The target is a GIY-YIG domain-containing protein, possibly a single domain of it: MKGTYTLLIKVPKNIEVRIGKLGKINFKKGFYAYVGSALNGLEKRIERHLRKEKKLRWHIDYLLENAEIAEVIYAETDARVECKIAGKLNENLEFVKKFGCSDCKCKSHLFYHTNFSELNNMISEAFKKNKLPWKKLQQRV

The starting antibody Fv, numbered sequentially along its heavy (H:) and light (L:) chains, is: VH: QVQLVQSGAEVKKPGASVKVSCKASGYISTLNFTHWVRQAPGQGLEWMGYIFPAFSFTKYNEKFKGKATMTSDTSASTAYMELSSLRSDDTAVYYCARNTVRAGMLLAYWGQGTTVTVSS VL: DIVMTQSPSTLSASVGDRVTITCKASQSVSTRLAWYQQKPGKAPKLLISDASTLQSGVPSRFSGSGSGTEFTLTISSLQPDDFATYFCQQYSNIPITFGQGTKLEIK

Computed backbone of the complex, before any changes:
């Protein structure tokens, strides 16, 4: 499966985390949206994010050692829309500079909000505006 | 919270197969995995693998690759484990389990167990 | 695979005793260590996650400690309900693995 996804992440307290070559970053208590994509094995990529048993390779891996994934929003697509989703979120959300964007020109792929429901709605709207038939995985069904 | 109810005890002959079910009810997360754990008589616990029902993604302990097949029916909130080519040393209690604290390998909820007895 | 070794294999104790069960990993598991209680004919019950985090509804007489390769489960004042088999489990690496168990018996 090929596609684009967003991890909705809860950071339960203020933390300082070393994010690879980005150095030490302070993360405020609240909610974060991480935008990613997979060229092959979208299901394997999402599964990898959901478990701690992995070598730390990407910026998101370091954050997830100290945070919890509350939802995953994803769409199967051949289109390259990761940066379009990130750009849409960037319009109205505080972001972590250069996070997760070493291979693109985006300002960030990690966005912050204090309100879970508002962040969730912004993610869904970004997928809708890019005409993506998105699906959701969540802690509570 | 979440409740896991397994199918009943099975008595099988060597060479047969068995399919154990695990139905989830209550607070169900689509981020979580369903694990299978074996306990032979008088023995400890042995992890067999898991299924991620959202994508039917499976990961097996190498010991059970080819012996166990894990599937799920998301519309029925039910996971299945089939054991093939049964031998007497497959006699055990088989548990299903699910995580709730950040997805992965922490087994927070357990089914009651299904006894599979293989005898000639 | 990471081998988890518990000691002792069997422990005899009286109500009111303080008991300690140890678990050793063949390589570092950081703090990714859980403890389970299992009574005869029943499924295991999760007691402690992350080496020391007590699960909801678990009595405060249970505590866990350790990191890396050595971990302990302590019951500060043993109660009749605590006579069971206890397992440690690492969840640092796949395959996840359990200790062989410690049977806690009434003296």

All structures and outcomes described here are computed predictions, not measurements.

In the first trial, H:Leu31Thr ranks far below the starting design, which remains the baseline. The CDR-H1 leucine lies against target residues (written without a prefix) Leu50, Ala70, Val72, Leu137, Gln138 and Gln139. Threonine no longer reaches Ala70, Val72 or Gln139, and H:Thr30 loses its backbone pairing with Gln138. This largely nonpolar patch probably needs a longer hydrophobic side chain.

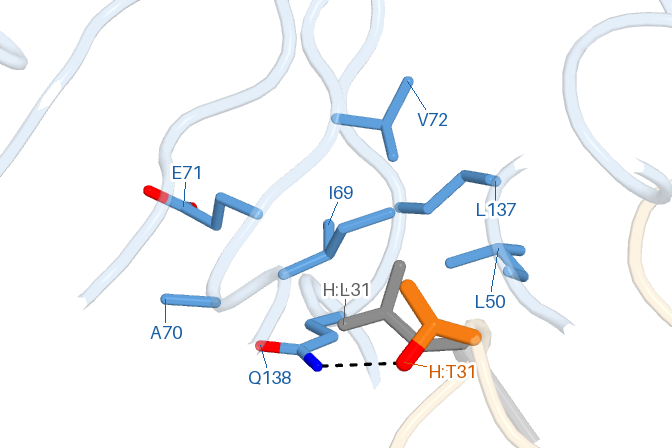
H:Leu31Thr, with the old side chain gray, the new one orange, and target residues including Leu50, Ala70, Val72 and Leu137 blue. Dashes in these pictures mark polar contacts in a single prediction; the text goes by what most predictions agree on, which may be fewer bonds.

H:Ser29Asp/H:Phe52Tyr/L:Asp50Ile gives a large predicted loss. In the baseline, H:Ser29 hydrogen-bonds to the Gln138 backbone, H:Phe52 rests on Glu47 and Leu50, and L:Asp50 makes no consistent contact. The variant cannot be placed reliably on the target, so its contacts offer no explanation.

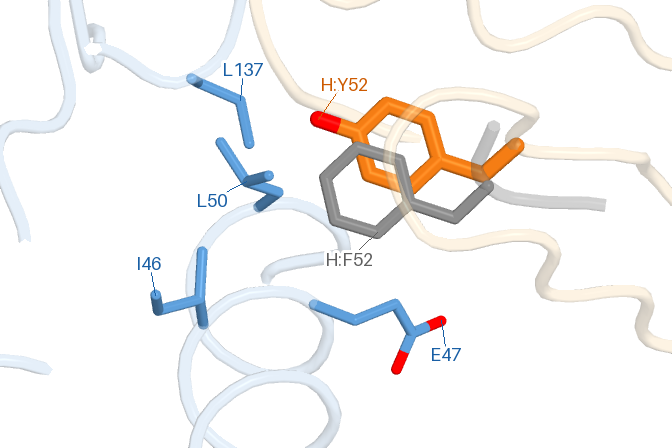
H:Phe52Tyr beside Ile46, Glu47, Leu50 and Leu137.

H:Thr30Asp/H:Phe57Tyr/H:Ala103Tyr outperforms the baseline in silico and replaces it. H:Asp30 keeps the threonine's hydrogen bonds to Gln138 and adds a salt bridge to Arg140. H:Tyr103 meets Lys52, where alanine had no stable contact, while H:Tyr57 preserves the packing on Lys44 and Glu47. Both the charge pair and the added aromatic surface may help, but their effects are not separated.

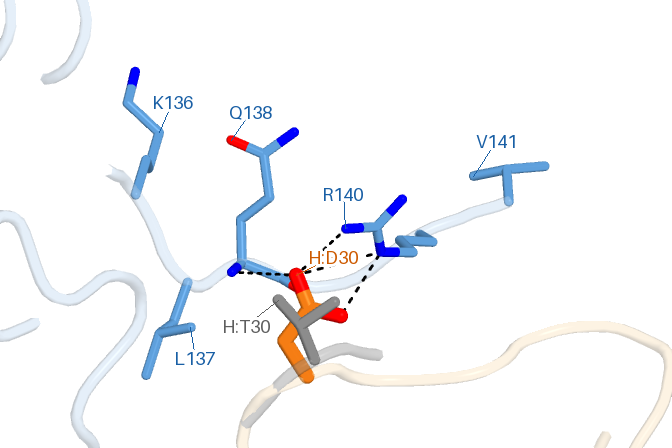
H:Thr30Asp with Leu137, Gln138 and Arg140.

H:Phe33Asn ranks lower than this new baseline. The phenyl ring covers Glu47 and Leu50, whereas the small, polar asparagine only grazes Glu47. H:Phe52 also loses Ile46 and L:Ile94 loses Arg51, suggesting that the ring supports neighbouring contacts.

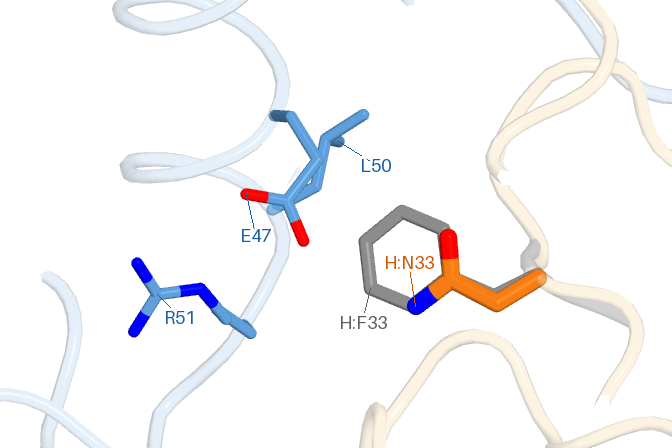
H:Phe33Asn near Glu47, Leu50 and Arg51.

H:Tyr27Phe/H:Asp30Pro/H:Phe52Asn is predicted to be very harmful. The original residues supply a hydrogen bond to Gln139, the bonds to Gln138 and Arg140, and nonpolar contact with the helix around Leu50, respectively. Proline lacks both a charge and a backbone NH, which could matter, but the modelled complex is too uncertain to show a cause.

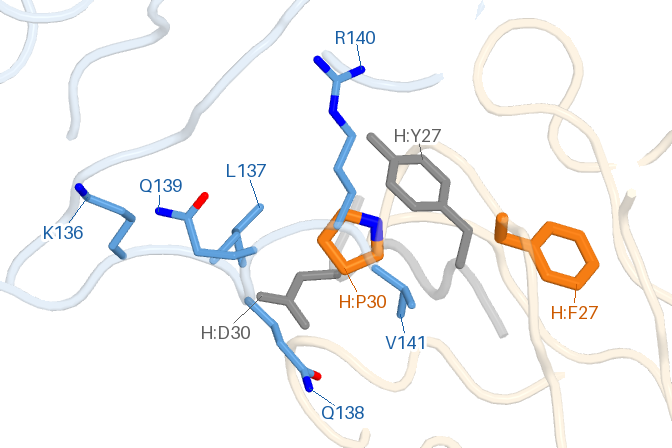
H:Asp30Pro and H:Tyr27Phe along target residues Lys136 to Val141.

H:Ser29Tyr/H:Asp30Tyr/H:Arg102Thr ranks much worse than the baseline. H:Tyr29 gives up Gln139, and H:Tyr30 still touches Leu137 and Arg140 but forms neither the salt bridge nor the Gln138 hydrogen bonds. H:Thr102 trades contact with Glu68 for a backbone hydrogen bond to Lys52. Loosened polar anchoring of the target's C-terminal segment is a plausible cause.

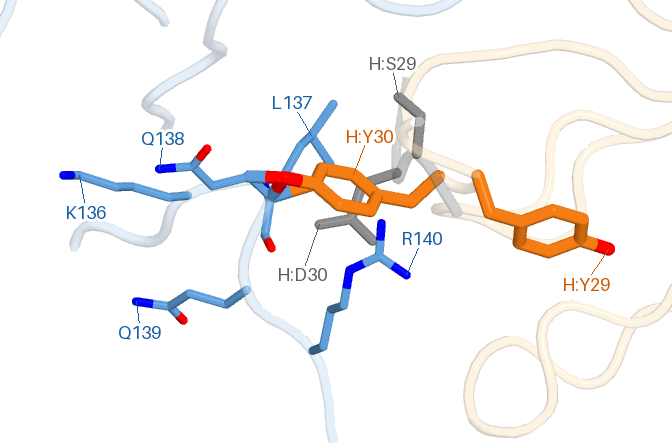
H:Asp30Tyr and H:Ser29Tyr beside target residues Lys136 to Arg140.

A large predicted loss follows from H:Phe33Ile/H:Tyr57Phe/H:Met105Ile. H:Ile33 leaves Glu47 and only brushes Leu50, and H:Ile105 loses the methionine's packing and backbone hydrogen bond with Glu53. The reversion at H:57 retains Lys44 and Glu47, so the branched isoleucines are the likelier source.

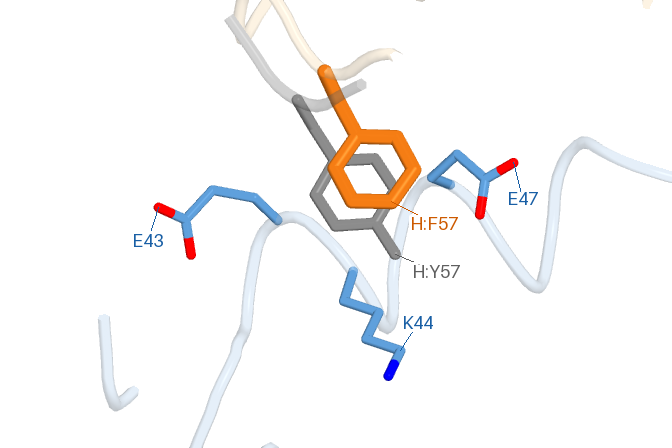
H:Tyr57Phe with Glu43, Lys44 and Glu47.

H:Gly26Trp/H:Phe55Ala/L:Tyr91His underperforms by a wide margin in silico. H:Phe55 spans Met1, Glu43, Ile46, Tyr74 and Leu137, of which alanine keeps only Glu43. H:Trp26 settles against Val141 while its neighbour H:Tyr27 loses Gln139, and L:91 stays marginal at Glu53. Uncovering the hydrophobic surface beneath H:Phe55 probably contributes.

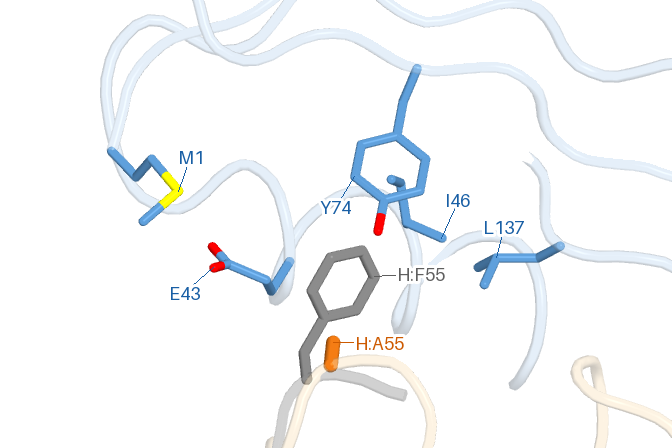
H:Phe55Ala among Met1, Glu43, Ile46, Tyr74 and Leu137.

H:Phe33Lys/H:Ala54Leu/H:Tyr57His ranks far lower despite new contacts. H:Lys33 forms a salt bridge with Glu47, H:Leu54 extends from Leu137 to Glu43, Ile46 and Tyr74, and H:His57 hydrogen-bonds to Glu43. These apparently fail to offset the lost aromatic packing on Lys44, Glu47 and Leu50 and the reduced CDR-H1 contact with Arg140.

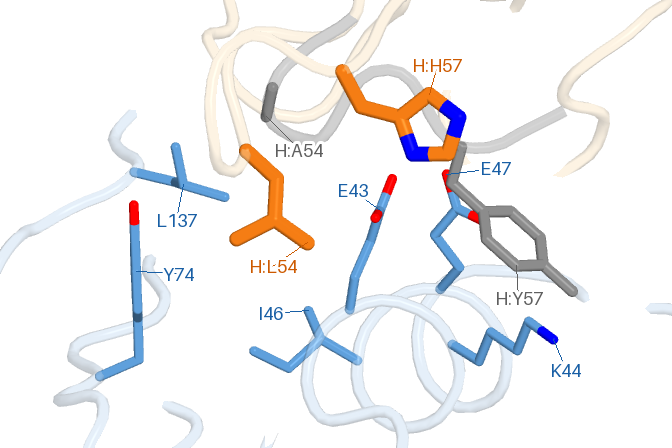
H:Ala54Leu and H:Tyr57His near Glu43, Lys44, Ile46, Glu47 and Tyr74.

The single substitution H:Met105Tyr yields a predicted gain and joins the baseline. Tyrosine keeps the methionine's contacts with Glu53 and also lies against Arg51 and hydrogen-bonds to it, while the H:Gly104 backbone gains a bond to Glu53. A ring with a polar tip seems well suited to this charged loop.

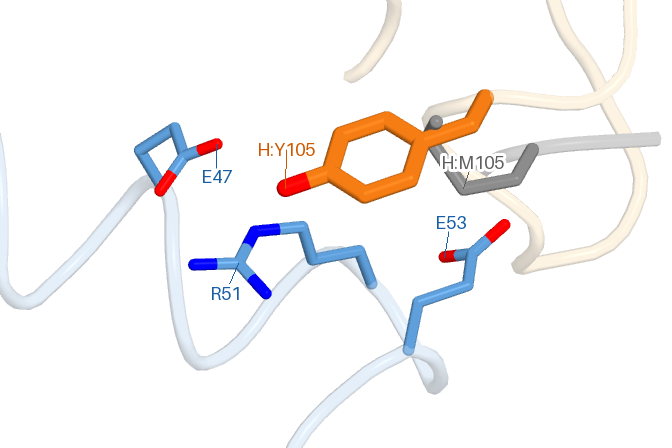
H:Met105Tyr with Glu47, Arg51 and Glu53.

With H:Leu31Gly/H:Tyr50His/L:Tyr91Trp, the design ranks far worse. Glycine exchanges the leucine's packing on Leu50, Ala70 and Leu137 for a backbone hydrogen bond to Gln139. H:His50 loses the tyrosine's bond to Glu47, and the H:Asp30 salt bridge disappears, while L:91 stays against Glu53. The result fits a need for leucine at H:31, although this trial does not isolate it.

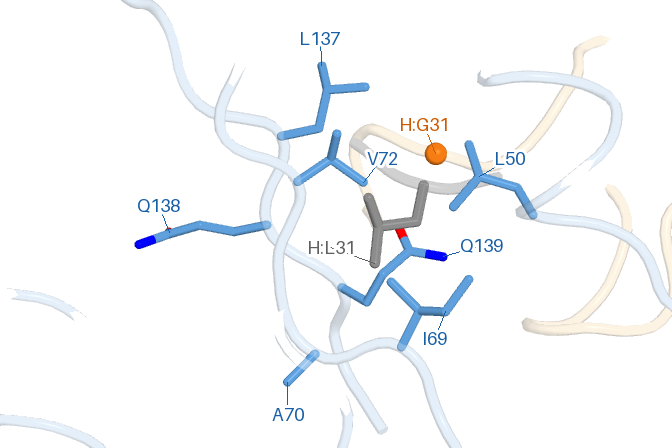
H:Leu31Gly facing Leu50, Ala70, Leu137 and Gln139.

H:Gly104Gln is predicted to be harmful. Glutamine retains the backbone bond to Glu53 and adds contact with Leu50 and Arg51, but H:Tyr105 loses its hydrogen bond to Arg51, and H:Ile28 and H:Asp30 lose their polar links to Arg140. The extra bulk may shift the antibody enough to disturb them.

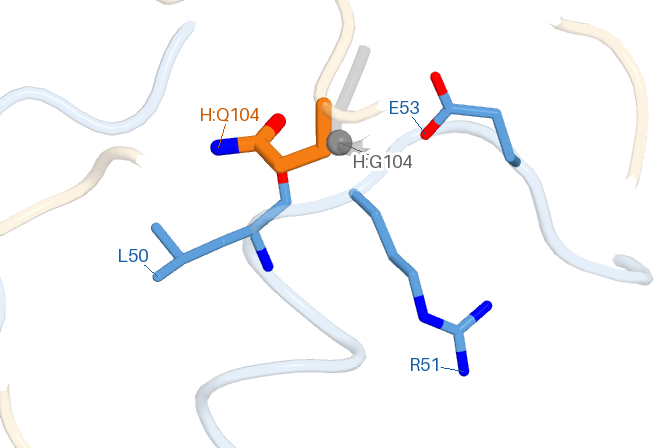
H:Gly104Gln beside Leu50, Arg51 and Glu53.

H:Phe52Leu ranks level with the baseline and is not adopted. Leucine gives up Ile46 but still rests on Glu47 and Leu50, so an aliphatic side chain appears sufficient here.

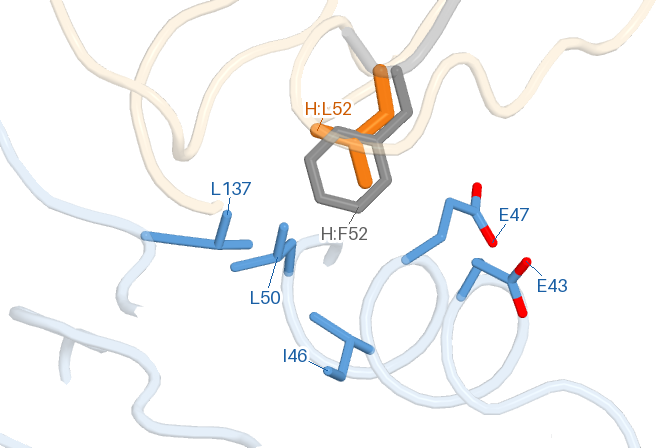
H:Phe52Leu near Ile46, Glu47 and Leu50.

H:Phe52Leu/H:Val101Arg/H:Arg102Ser ranks higher and is kept. H:Ser102 preserves the backbone pairing with Lys52, loses a hydrogen bond to the Leu64 backbone and gains one to Glu68, while removing a positive charge near Lys54. H:Arg101 just reaches Glu68, where valine had no lasting contact. Because H:Phe52Leu alone is neutral, the gain probably comes from the CDR-H3 pair, perhaps through reduced repulsion and the new hydrogen bond.

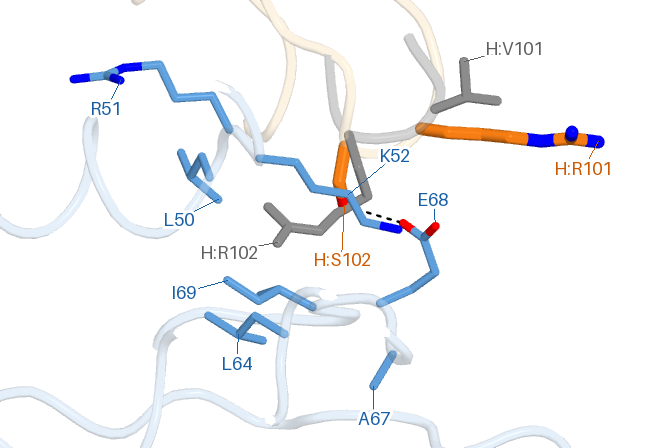
H:Arg102Ser and H:Val101Arg with Lys52, Leu64 and Glu68.

The best design carries H:Thr30Asp/H:Phe52Leu/H:Phe57Tyr/H:Val101Arg/H:Arg102Ser/H:Ala103Tyr/H:Met105Tyr. It ranks far above the start, and its interface is predicted with confidence. Its sequence is: VH: QVQLVQSGAEVKKPGASVKVSCKASGYISDLNFTHWVRQAPGQGLEWMGYILPAFSYTKYNEKFKGKATMTSDTSASTAYMELSSLRSDDTAVYYCARNTRSYGYLLAYWGQGTTVTVSS VL: DIVMTQSPSTLSASVGDRVTITCKASQSVSTRLAWYQQKPGKAPKLLISDASTLQSGVPSRFSGSGSGTEFTLTISSLQPDDFATYFCQQYSNIPITFGQGTKLEIK

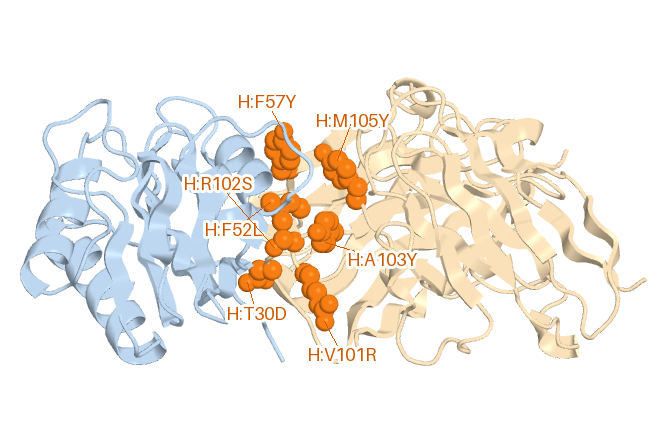
The final complex, with the target pale blue, the binder pale orange and side chains that differ from the start as orange spheres.

Against this target, the predictions favor a hydrophobic heavy-chain centre bordered by polar contacts. The centre uses leucine at H:31 against Leu50, Ala70 and Leu137, phenylalanine at H:33 over Glu47, either phenylalanine or leucine at H:52, and probably a large ring at H:55 over Ile46 and Tyr74. At the border, the higher-ranking designs pair H:Asp30 with Gln138 and Arg140 and keep H:Tyr50 bonded to Glu47. Along the Arg51 to Glu53 loop, the predictions favor tyrosine at H:105 and glycine at H:104, with tyrosine at H:103 and a small, neutral serine at H:102 supported only in combination. They disfavor shrinking the side chains at H:31, H:33 and probably H:55, and adding new contacts at the expense of those to Gln138 and Arg140.